Designing a Minibinder for a PepSY-like Domain

Our target was a PepSY-like domain-containing protein from Bacteroidota.

Target sequence: MKNEITLILVVFSMSYTQAQDVFTSKVPSVILNNFNLKYPKAKDVEWEKKGTNYQVEFELGWNKDHEIWYTPTGKIVKHKEDISKNKLPDKVQNVIKTNFKNYRVHDVERTSSHSYVVYKLDLNSLLNTDWDLVLDESGKILSKTRD

Starting binder: MALPFDHSKSPKATEISSERGRELAREAVYALLKDDGDFVFFHADGSVVVLDYETGKWYRYESIADYEEAGRRAA

Predicted starting complex, target first:
Amino acid sequence: MKNEITLILVVFSMSYTQAQDVFTSKVPSVILNNFNLKYPKAKDVEWEKKGTNYQVEFELGWNKDHEIWYTPTGKIVKHKEDISKNKLPDKVQNVIKTNFKNYRVHDVERTSSHSYVVYKLDLNSLLNTDWDLVLDESGKILSKTRD
Amino acid sequence: MALPFDHSKSPKATEISSERGRELAREAVYALLKDDGDFVFFHADGSVVVLDYETGKWYRYESIADYEEAGRRAA
């Protein structure tokens, strides 16, 4: 009996196994050059193709995760990064202080899509429901979701 | 194969300035903030404002139906 099913499975396994390791070599040079110039100390760098764009995940410093989406020509279309809570805009900090007393800001993620910026915050409390908030840089709450 | 969604080719989409887009986003009653796609803002009057993921341009649709039709045609 012919072994076409076996060949398909082997090809699938080989492609699946090697796609992550080899994919960096397929990233356009302009993207790699722009990335390496801007983030020379990046660690744990992983590239992936997302439709027509390229996504990179990496770390800066201790546990500061980053994700960037590049166009094929090296333009950043989205950037997600962990930031310290003291880096939040004053208006955002004031909204949290005023409207979420007794909550602790646990994690802060800044996302930019071109020049538009949003902040995702994990708010924790010992006595109340935890919240996931998304705010714009003016302090407008765009999303408020329970744990 | 899914192609990128191109709002500039939608007859129902009106390009707006980034300043106007941000103003309208603050008036939204619901926002869909996709990791790998457009940011979409829904308003009480049924209008929809979009920040295009690929280009960073802002668009307005007069209704949810117009926005959904544009997405279907692009798929």

All structures and binding effects here were computed, not measured.

Trial 1. P4Q/Y53L gave a binder predicted to be on par with the starting design, our reference. Binder position 4 had no lasting target contact either way. At loop position 53, leucine lay against the target's Val77 and Lys78 and kept a backbone hydrogen bond to its His114, just as tyrosine had. The ring therefore seemed dispensable here. We carried neither mutation forward.

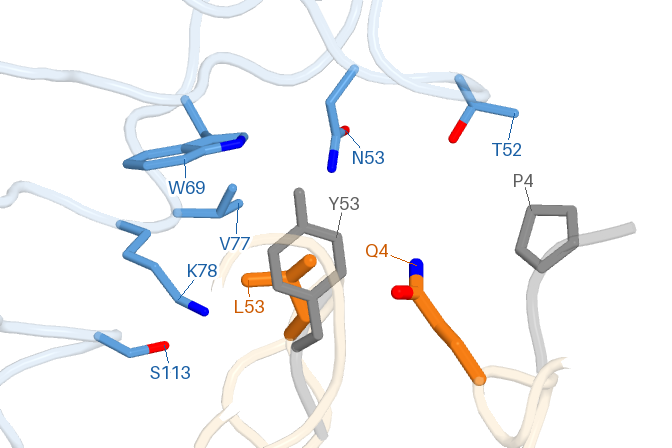
Y53L/P4Q with target Trp69, Val77 and Lys78; in close-ups, old side chains are gray, new ones orange and target residues blue. These views use one predicted model apiece and draw its polar contacts as dashes; only those that persist from model to model count as bonds in the text.

Trial 2. Y53L/W58Y left the predicted hold far looser than the reference's, and the complex could not be modelled reliably. Since Y53L had just been tolerated, suspicion fell on W58Y. The binder's Trp58, on its fourth strand, had rested against target Tyr116, and a smaller ring probably could not replace that broad surface.

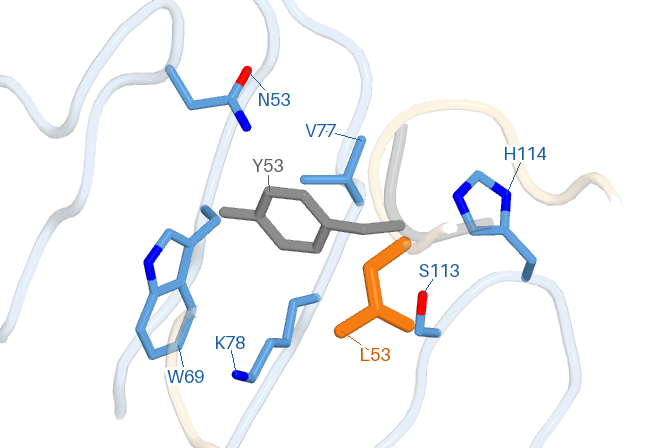
Y53L with target Trp69, Val77, Lys78 and His114.

Trial 3. With A25I/F39L/L51N installed, the binder was predicted to be far inferior, with no trustworthy placement on the target. Its helix residue Ala25 had grazed target Tyr116, while its strand residues Phe39 and Leu51 both leaned on that ring. Adding bulk, removing an aromatic and introducing a polar group could each have disturbed this cluster.

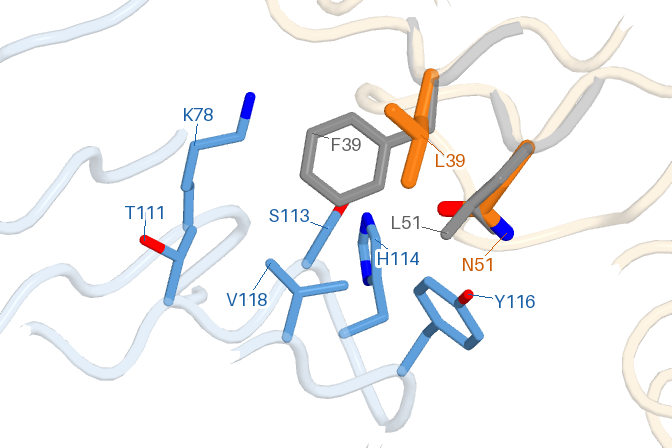
F39L/L51N, overlaid on the earlier pose, with target Ser113, Tyr116 and Val118.

Trial 4. Basically, E27S/D35F/G37Q pushed predicted binding sharply downward. Binder position 27 still only brushed target Lys140, and position 37 kept its backbone hydrogen bond to target Lys78. The visible loss was at loop position 35, where aspartate had bonded to Lys78 through its backbone and formed a salt bridge with target Lys80. Phenylalanine did neither, a plausible source of the decline.

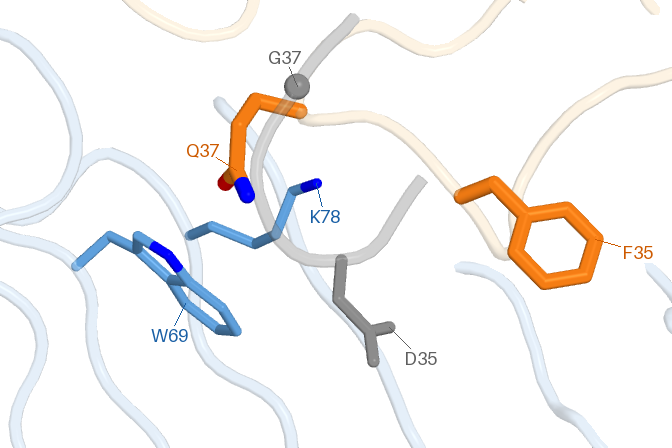
D35F/G37Q with target Trp69 and Lys78, the old binder overlaid on the new pose.

Trial 5. G37D/F41M made what was predicted to be a much poorer binder, and the modelled arrangement was too uncertain to interpret. In the reference, Gly37 had bonded to target Lys78 and Phe41 had met target Tyr116. Aspartate may have strained the binder's loop, or flexible methionine may have been a poor substitute for a flat ring.

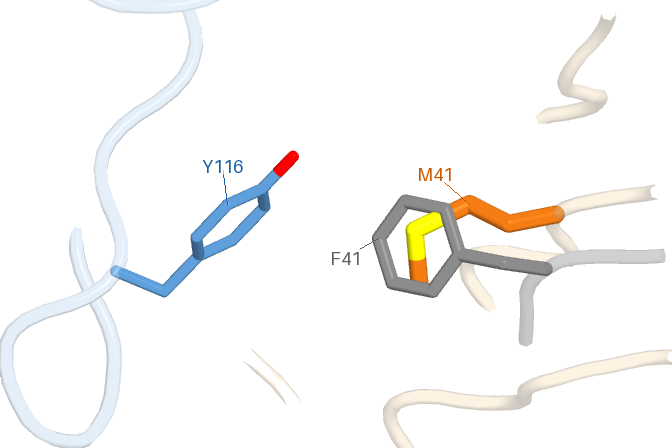
F41M with target Tyr116.

Trial 6. A28S/A31L/Y53F tightened the predicted hold. Binder Ser28 traded alanine's backbone bond to target Lys140 for a side-chain hydrogen bond to the backbone of target Leu142. On the binder's first strand, Leu31 reached target Val134 and Leu142, where alanine had hardly made contact, and gained a backbone bond to Ser143. Binder Phe53 kept tyrosine's contacts and added target Trp69, while binder Arg26 gained a salt bridge to target Asp136. Fuller nonpolar contact probably helped, though we could not apportion the credit. This became the reference.

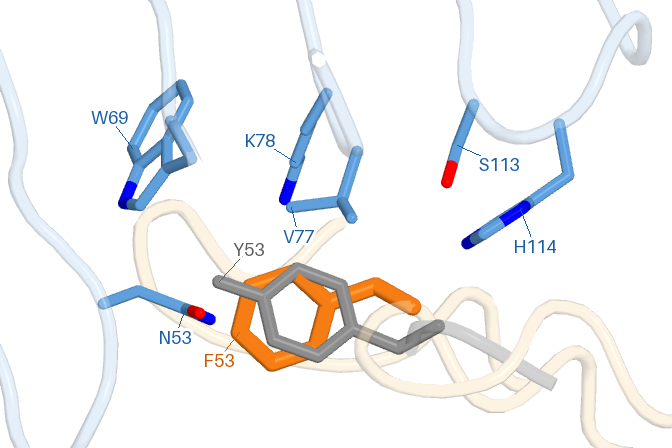
Y53F with target Trp69, Val77, Lys78 and His114.

Trial 7. With K34N/G37S installed, the binder was predicted to be superior again. Both loop positions kept their backbone hydrogen bonds to target Lys78, and the binder's Leu33 shifted from target Val118 to Thr111. These contacts did not really explain the gain, although serine, being less flexible than glycine, may have steadied the loop. Both mutations entered the reference.

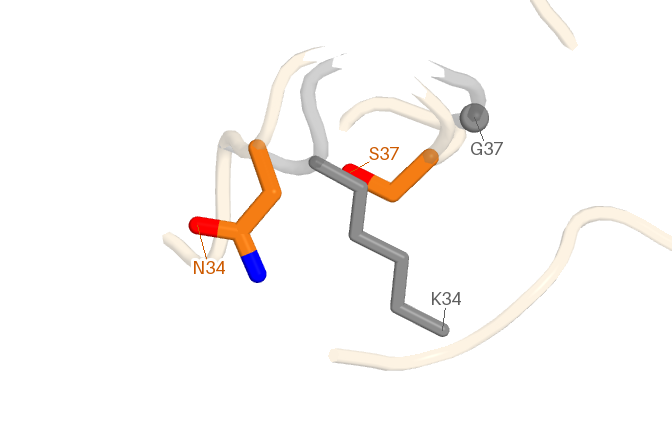
K34N/G37S, the old binder overlaid on the new pose, with no target residue near enough to draw.

Trial 8. R22E/L33R/A44L sent predicted binding steeply downward and yielded no dependable model of the complex. Binder Ala44 had made no persistent contact, but Arg22, in the first helix, had lain against target Tyr116, and Leu33 against target Thr111. Reversing one charge and putting another on a nonpolar contact were both plausible causes.

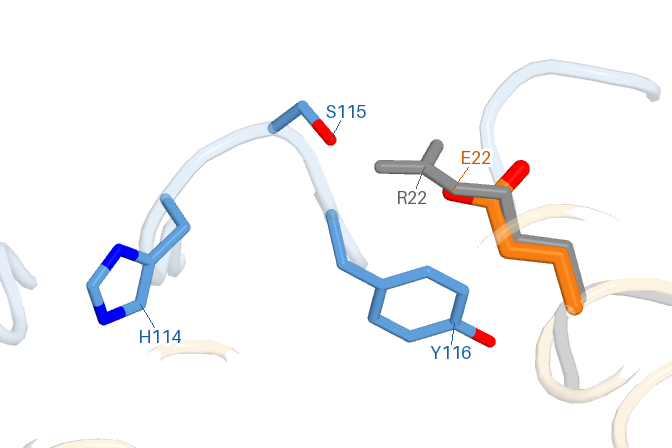
R22E with target His114, Ser115 and Tyr116.

Trial 9. L33N/L51A/E68R was expected to be a far weaker binder than the reference. Its Asn33 gave up target Thr111 for a hydrogen bond to Lys78, its Ala51 no longer reached target Tyr116, and its Leu31 lost the bond to target Ser143. Binder position 68 remained out of contact. A new polar bond apparently could not repay the loss of two leucines.

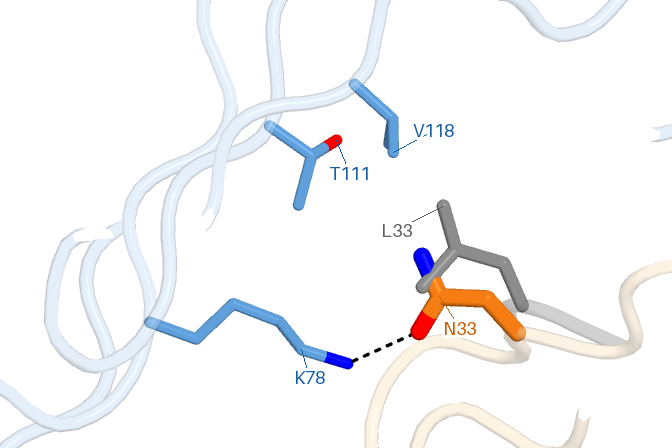
L33N with target Lys78, Thr111 and Val118.

Trial 10. R22Q/F39V/R72E loosened the modelled grip greatly. Binder Gln22 still met target Tyr116, and position 72 touched nothing consistently before or after. Binder Phe39, however, had spanned target Thr111, Ser113, Tyr116 and Val118, and valine held none of them. The binder's hydrogen bonds to target Leu142 and Ser143 also vanished, suggesting that the ring had helped seat a wider region.

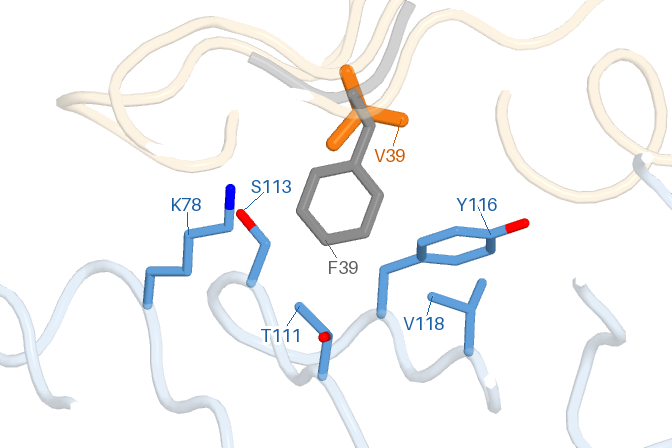
F39V with target Thr111, Ser113, Tyr116 and Val118.

Trial 11. With L31A/L33I installed, we had a binder predicted to be inferior. Its Ala31 kept the backbone bond to target Ser143 but touched Leu142 in place of Val134. Its Ile33 met target Val118 instead of Thr111, and neighbouring Asn34 lost its bond to target Lys78. Both new residues were nonpolar, so size and shape seemed to matter too.

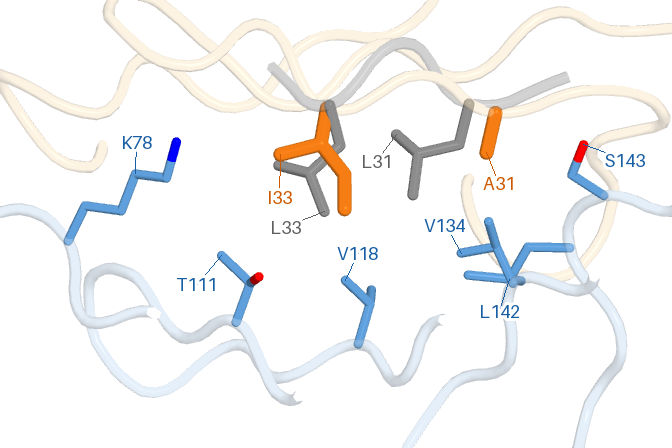
L31A/L33I with target Thr111, Val118, Val134 and Leu142.

Trial 12. F39Y/F53M drove predicted binding far downward. Binder Tyr39 gained a hydrogen bond to target Ser113 and stayed against Tyr116, but lost Thr111 and Val118. Binder Met53 kept the backbone bond to target His114, yet left Trp69, Val77 and Lys78 for Ser113. Both side chains had thus let go of nonpolar surface, which the added hydrogen bond apparently did not offset.

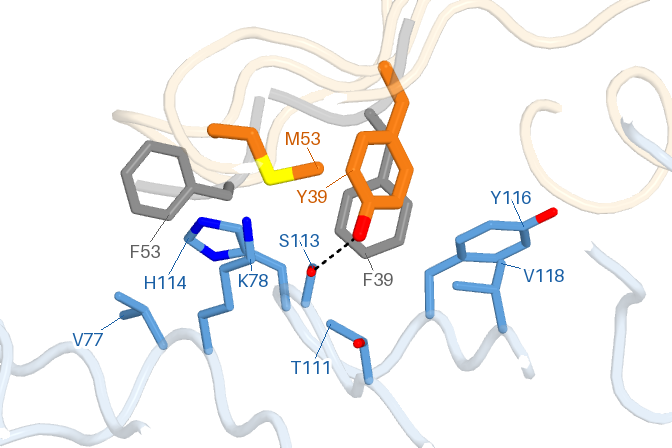
F39Y/F53M with target Val77, Lys78, Ser113 and Tyr116.

Trial 13. S28P/H43L/F53P was predicted to be a poorer binder than the reference. Binder Pro28 touched target Leu142 but had no hydroxyl to bond with its backbone. Binder Pro53 retained target Val77 and the His114 bond while losing Trp69 and Lys78, and position 43 stayed clear of the target. The prolines were the likelier culprits, despite a new salt bridge from binder Glu27 to target Lys140.

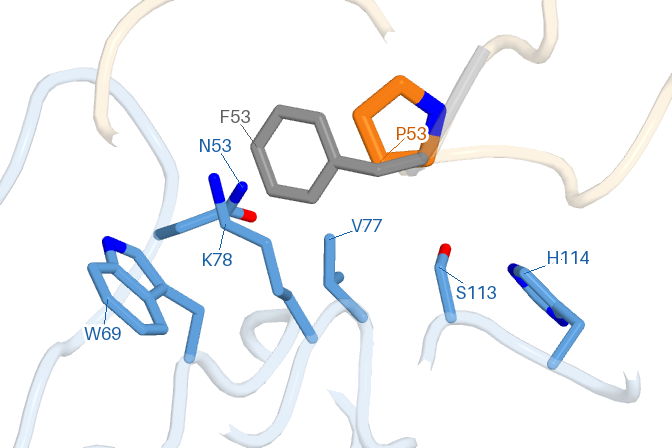
F53P with target Trp69, Val77, Lys78 and His114.

Trial 14. M1L/S28A left the predicted hold looser. The binder's first residue had no stable contact in either form, which pointed to position 28. Without the hydroxyl, the hydrogen bond to target Leu142 disappeared, and binder Leu31 lost both target Val134 and its bond to Ser143. We inferred that Ser28 helped align this stretch with the target's strand.

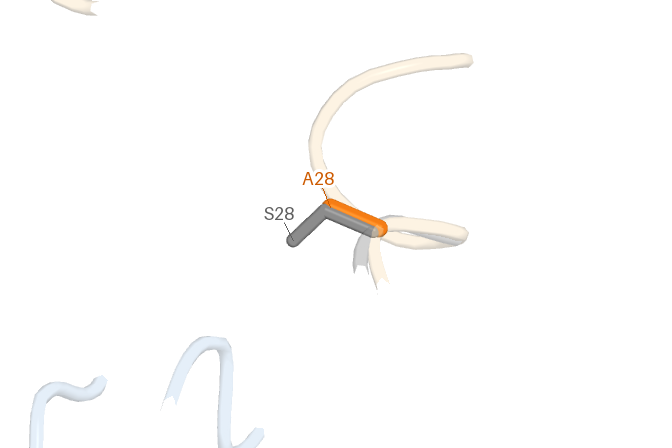
S28A, the old binder overlaid on the new pose, with no target residue near enough to draw.

Trial 15. With P4S/N34K installed, the binder was expected to be superior. Its position 4 remained out of contact, and the restored Lys34 made the same backbone bond to target Lys78. Next door, binder Leu33 added target Val118, Lys120 and Val134, although Phe39 let go of Val118. Any benefit was probably indirect, and lysine's return hinted that G37S had mattered more than K34N in trial 7. This became the reference.

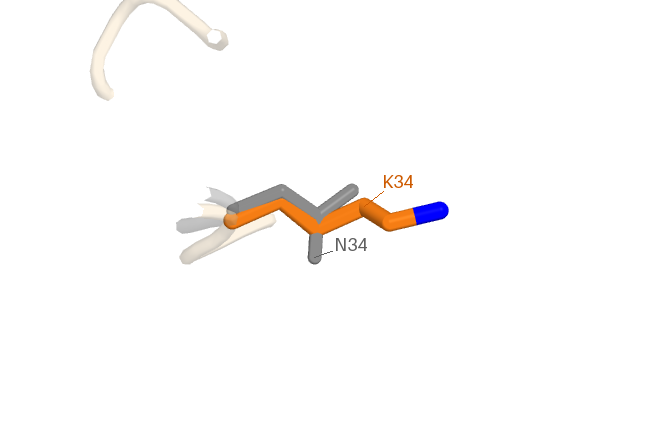
N34K, with no target residue near enough to draw.

Trial 16. R26L/F53I/E54D pushed predicted binding downward. The binder's Arg26, in the first helix, had made a salt bridge with target Asp136 and a hydrogen bond with Ser138, and leucine kept only the contact with Lys140. Binder Ile53 lost target Trp69 and Val77, while the shorter Asp54 still bonded to target Asn53 but no longer lay against it. Any of these losses could have contributed.

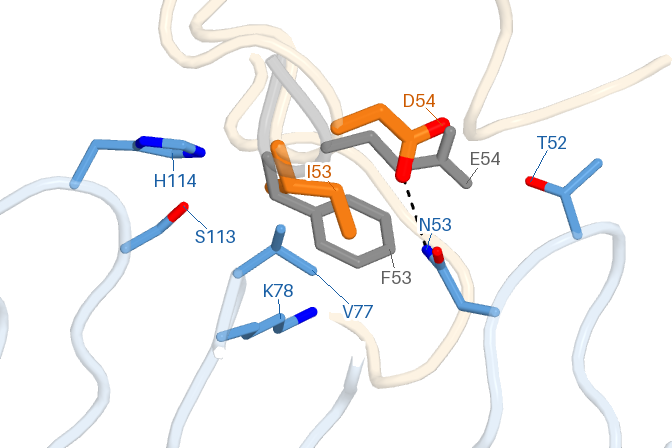
F53I/E54D with target Asn53, Val77 and Lys78, the old binder overlaid on the new pose.

Trial 17. L31Y/S37R produced a binder predicted to be far poorer. Its Tyr31 moved off target Val134 toward Leu142 and Ser143, and its Ser28 lost the bond to Leu142. Binder Arg37 lost the backbone bond to target Lys78 and now put a positive charge near that lysine. Both replacements may have been too bulky for their sites.

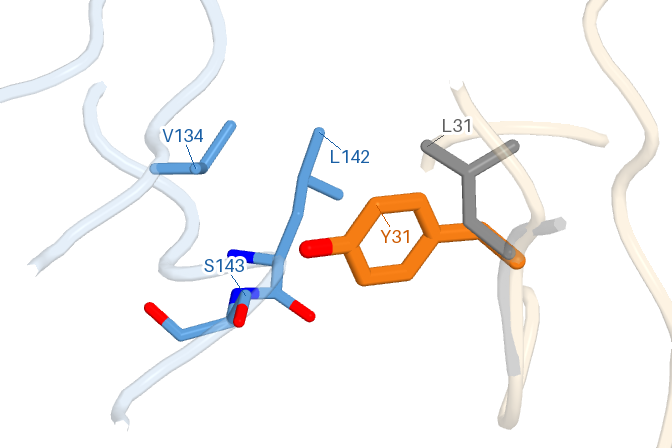
L31Y with target Val134, Leu142 and Ser143, the old binder overlaid on the new pose.

Trial 18. A25F/E54D left the predicted hold much looser, with no credible bound arrangement. Asp54 had kept its bond to target Asn53 in trial 16, so A25F was the stronger suspect. Binder Ala25 had just skimmed target Tyr116 and Leu142. As with isoleucine in trial 3, there may have been no room for more.

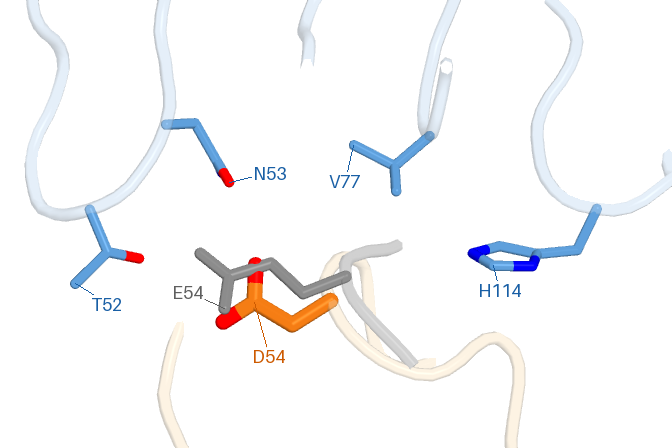
E54D, overlaid on the earlier pose, with target Thr52 and Asn53.

Trial 19. With L33Q/D35R installed, the binder was predicted to be far inferior. Both new residues made backbone bonds to target Lys78, but Gln33 abandoned leucine's contacts with target Thr111, Val118, Lys120 and Val134. Binder Arg35 lost target Trp69 and the salt bridge to Lys80. Removing a negative charge from beside target Glu67 apparently did not compensate.

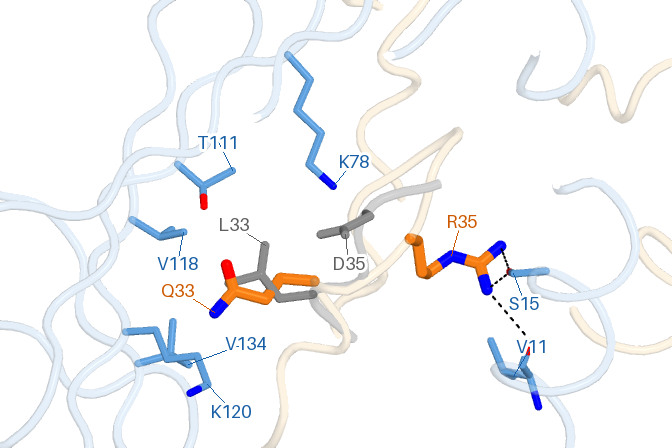
L33Q/D35R with target Lys78, Thr111, Val118, Lys120 and Val134.

The best design was therefore the reference from trial 15. It carried P4S/A28S/A31L/G37S/Y53F and was predicted to bind far better than the start, with a confidently modelled interface.

Final binder: MALSFDHSKSPKATEISSERGRELARESVYLLLKDDSDFVFFHADGSVVVLDFETGKWYRYESIADYEEAGRRAA

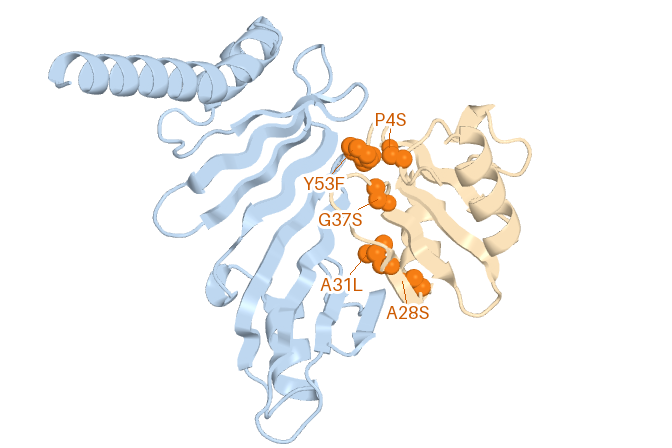
The final complex, with the target pale blue, the binder pale orange and side chains that differ from the start as orange spheres.

So what did this target want? Mutations came in groups, so the preferences were inferred. The predictions favored a nonpolar cluster around target Tyr116, built from binder Phe39, Phe41, Leu51 and Trp58, with a small Ala25 nearby. They favored leucines at binder positions 31 and 33, covering target Val118 and Val134, and phenylalanine at 53, against target Trp69, Val77 and Lys78.

Among polar contacts, they favored binder Ser28 for the backbone of target Leu142, Arg26 for target Asp136, and Asp35 for target Lys80. The binder's loop from 34 to 37 held target Lys78 through its backbone and did best with a small serine at 37.

In the binder, the predictions argued against shrinking the side chains around target Tyr116, adding bulk at 25 or 37, putting polar residues at 33, and removing the negative charge at 35. New hydrogen bonds did not appear to repay lost nonpolar contact.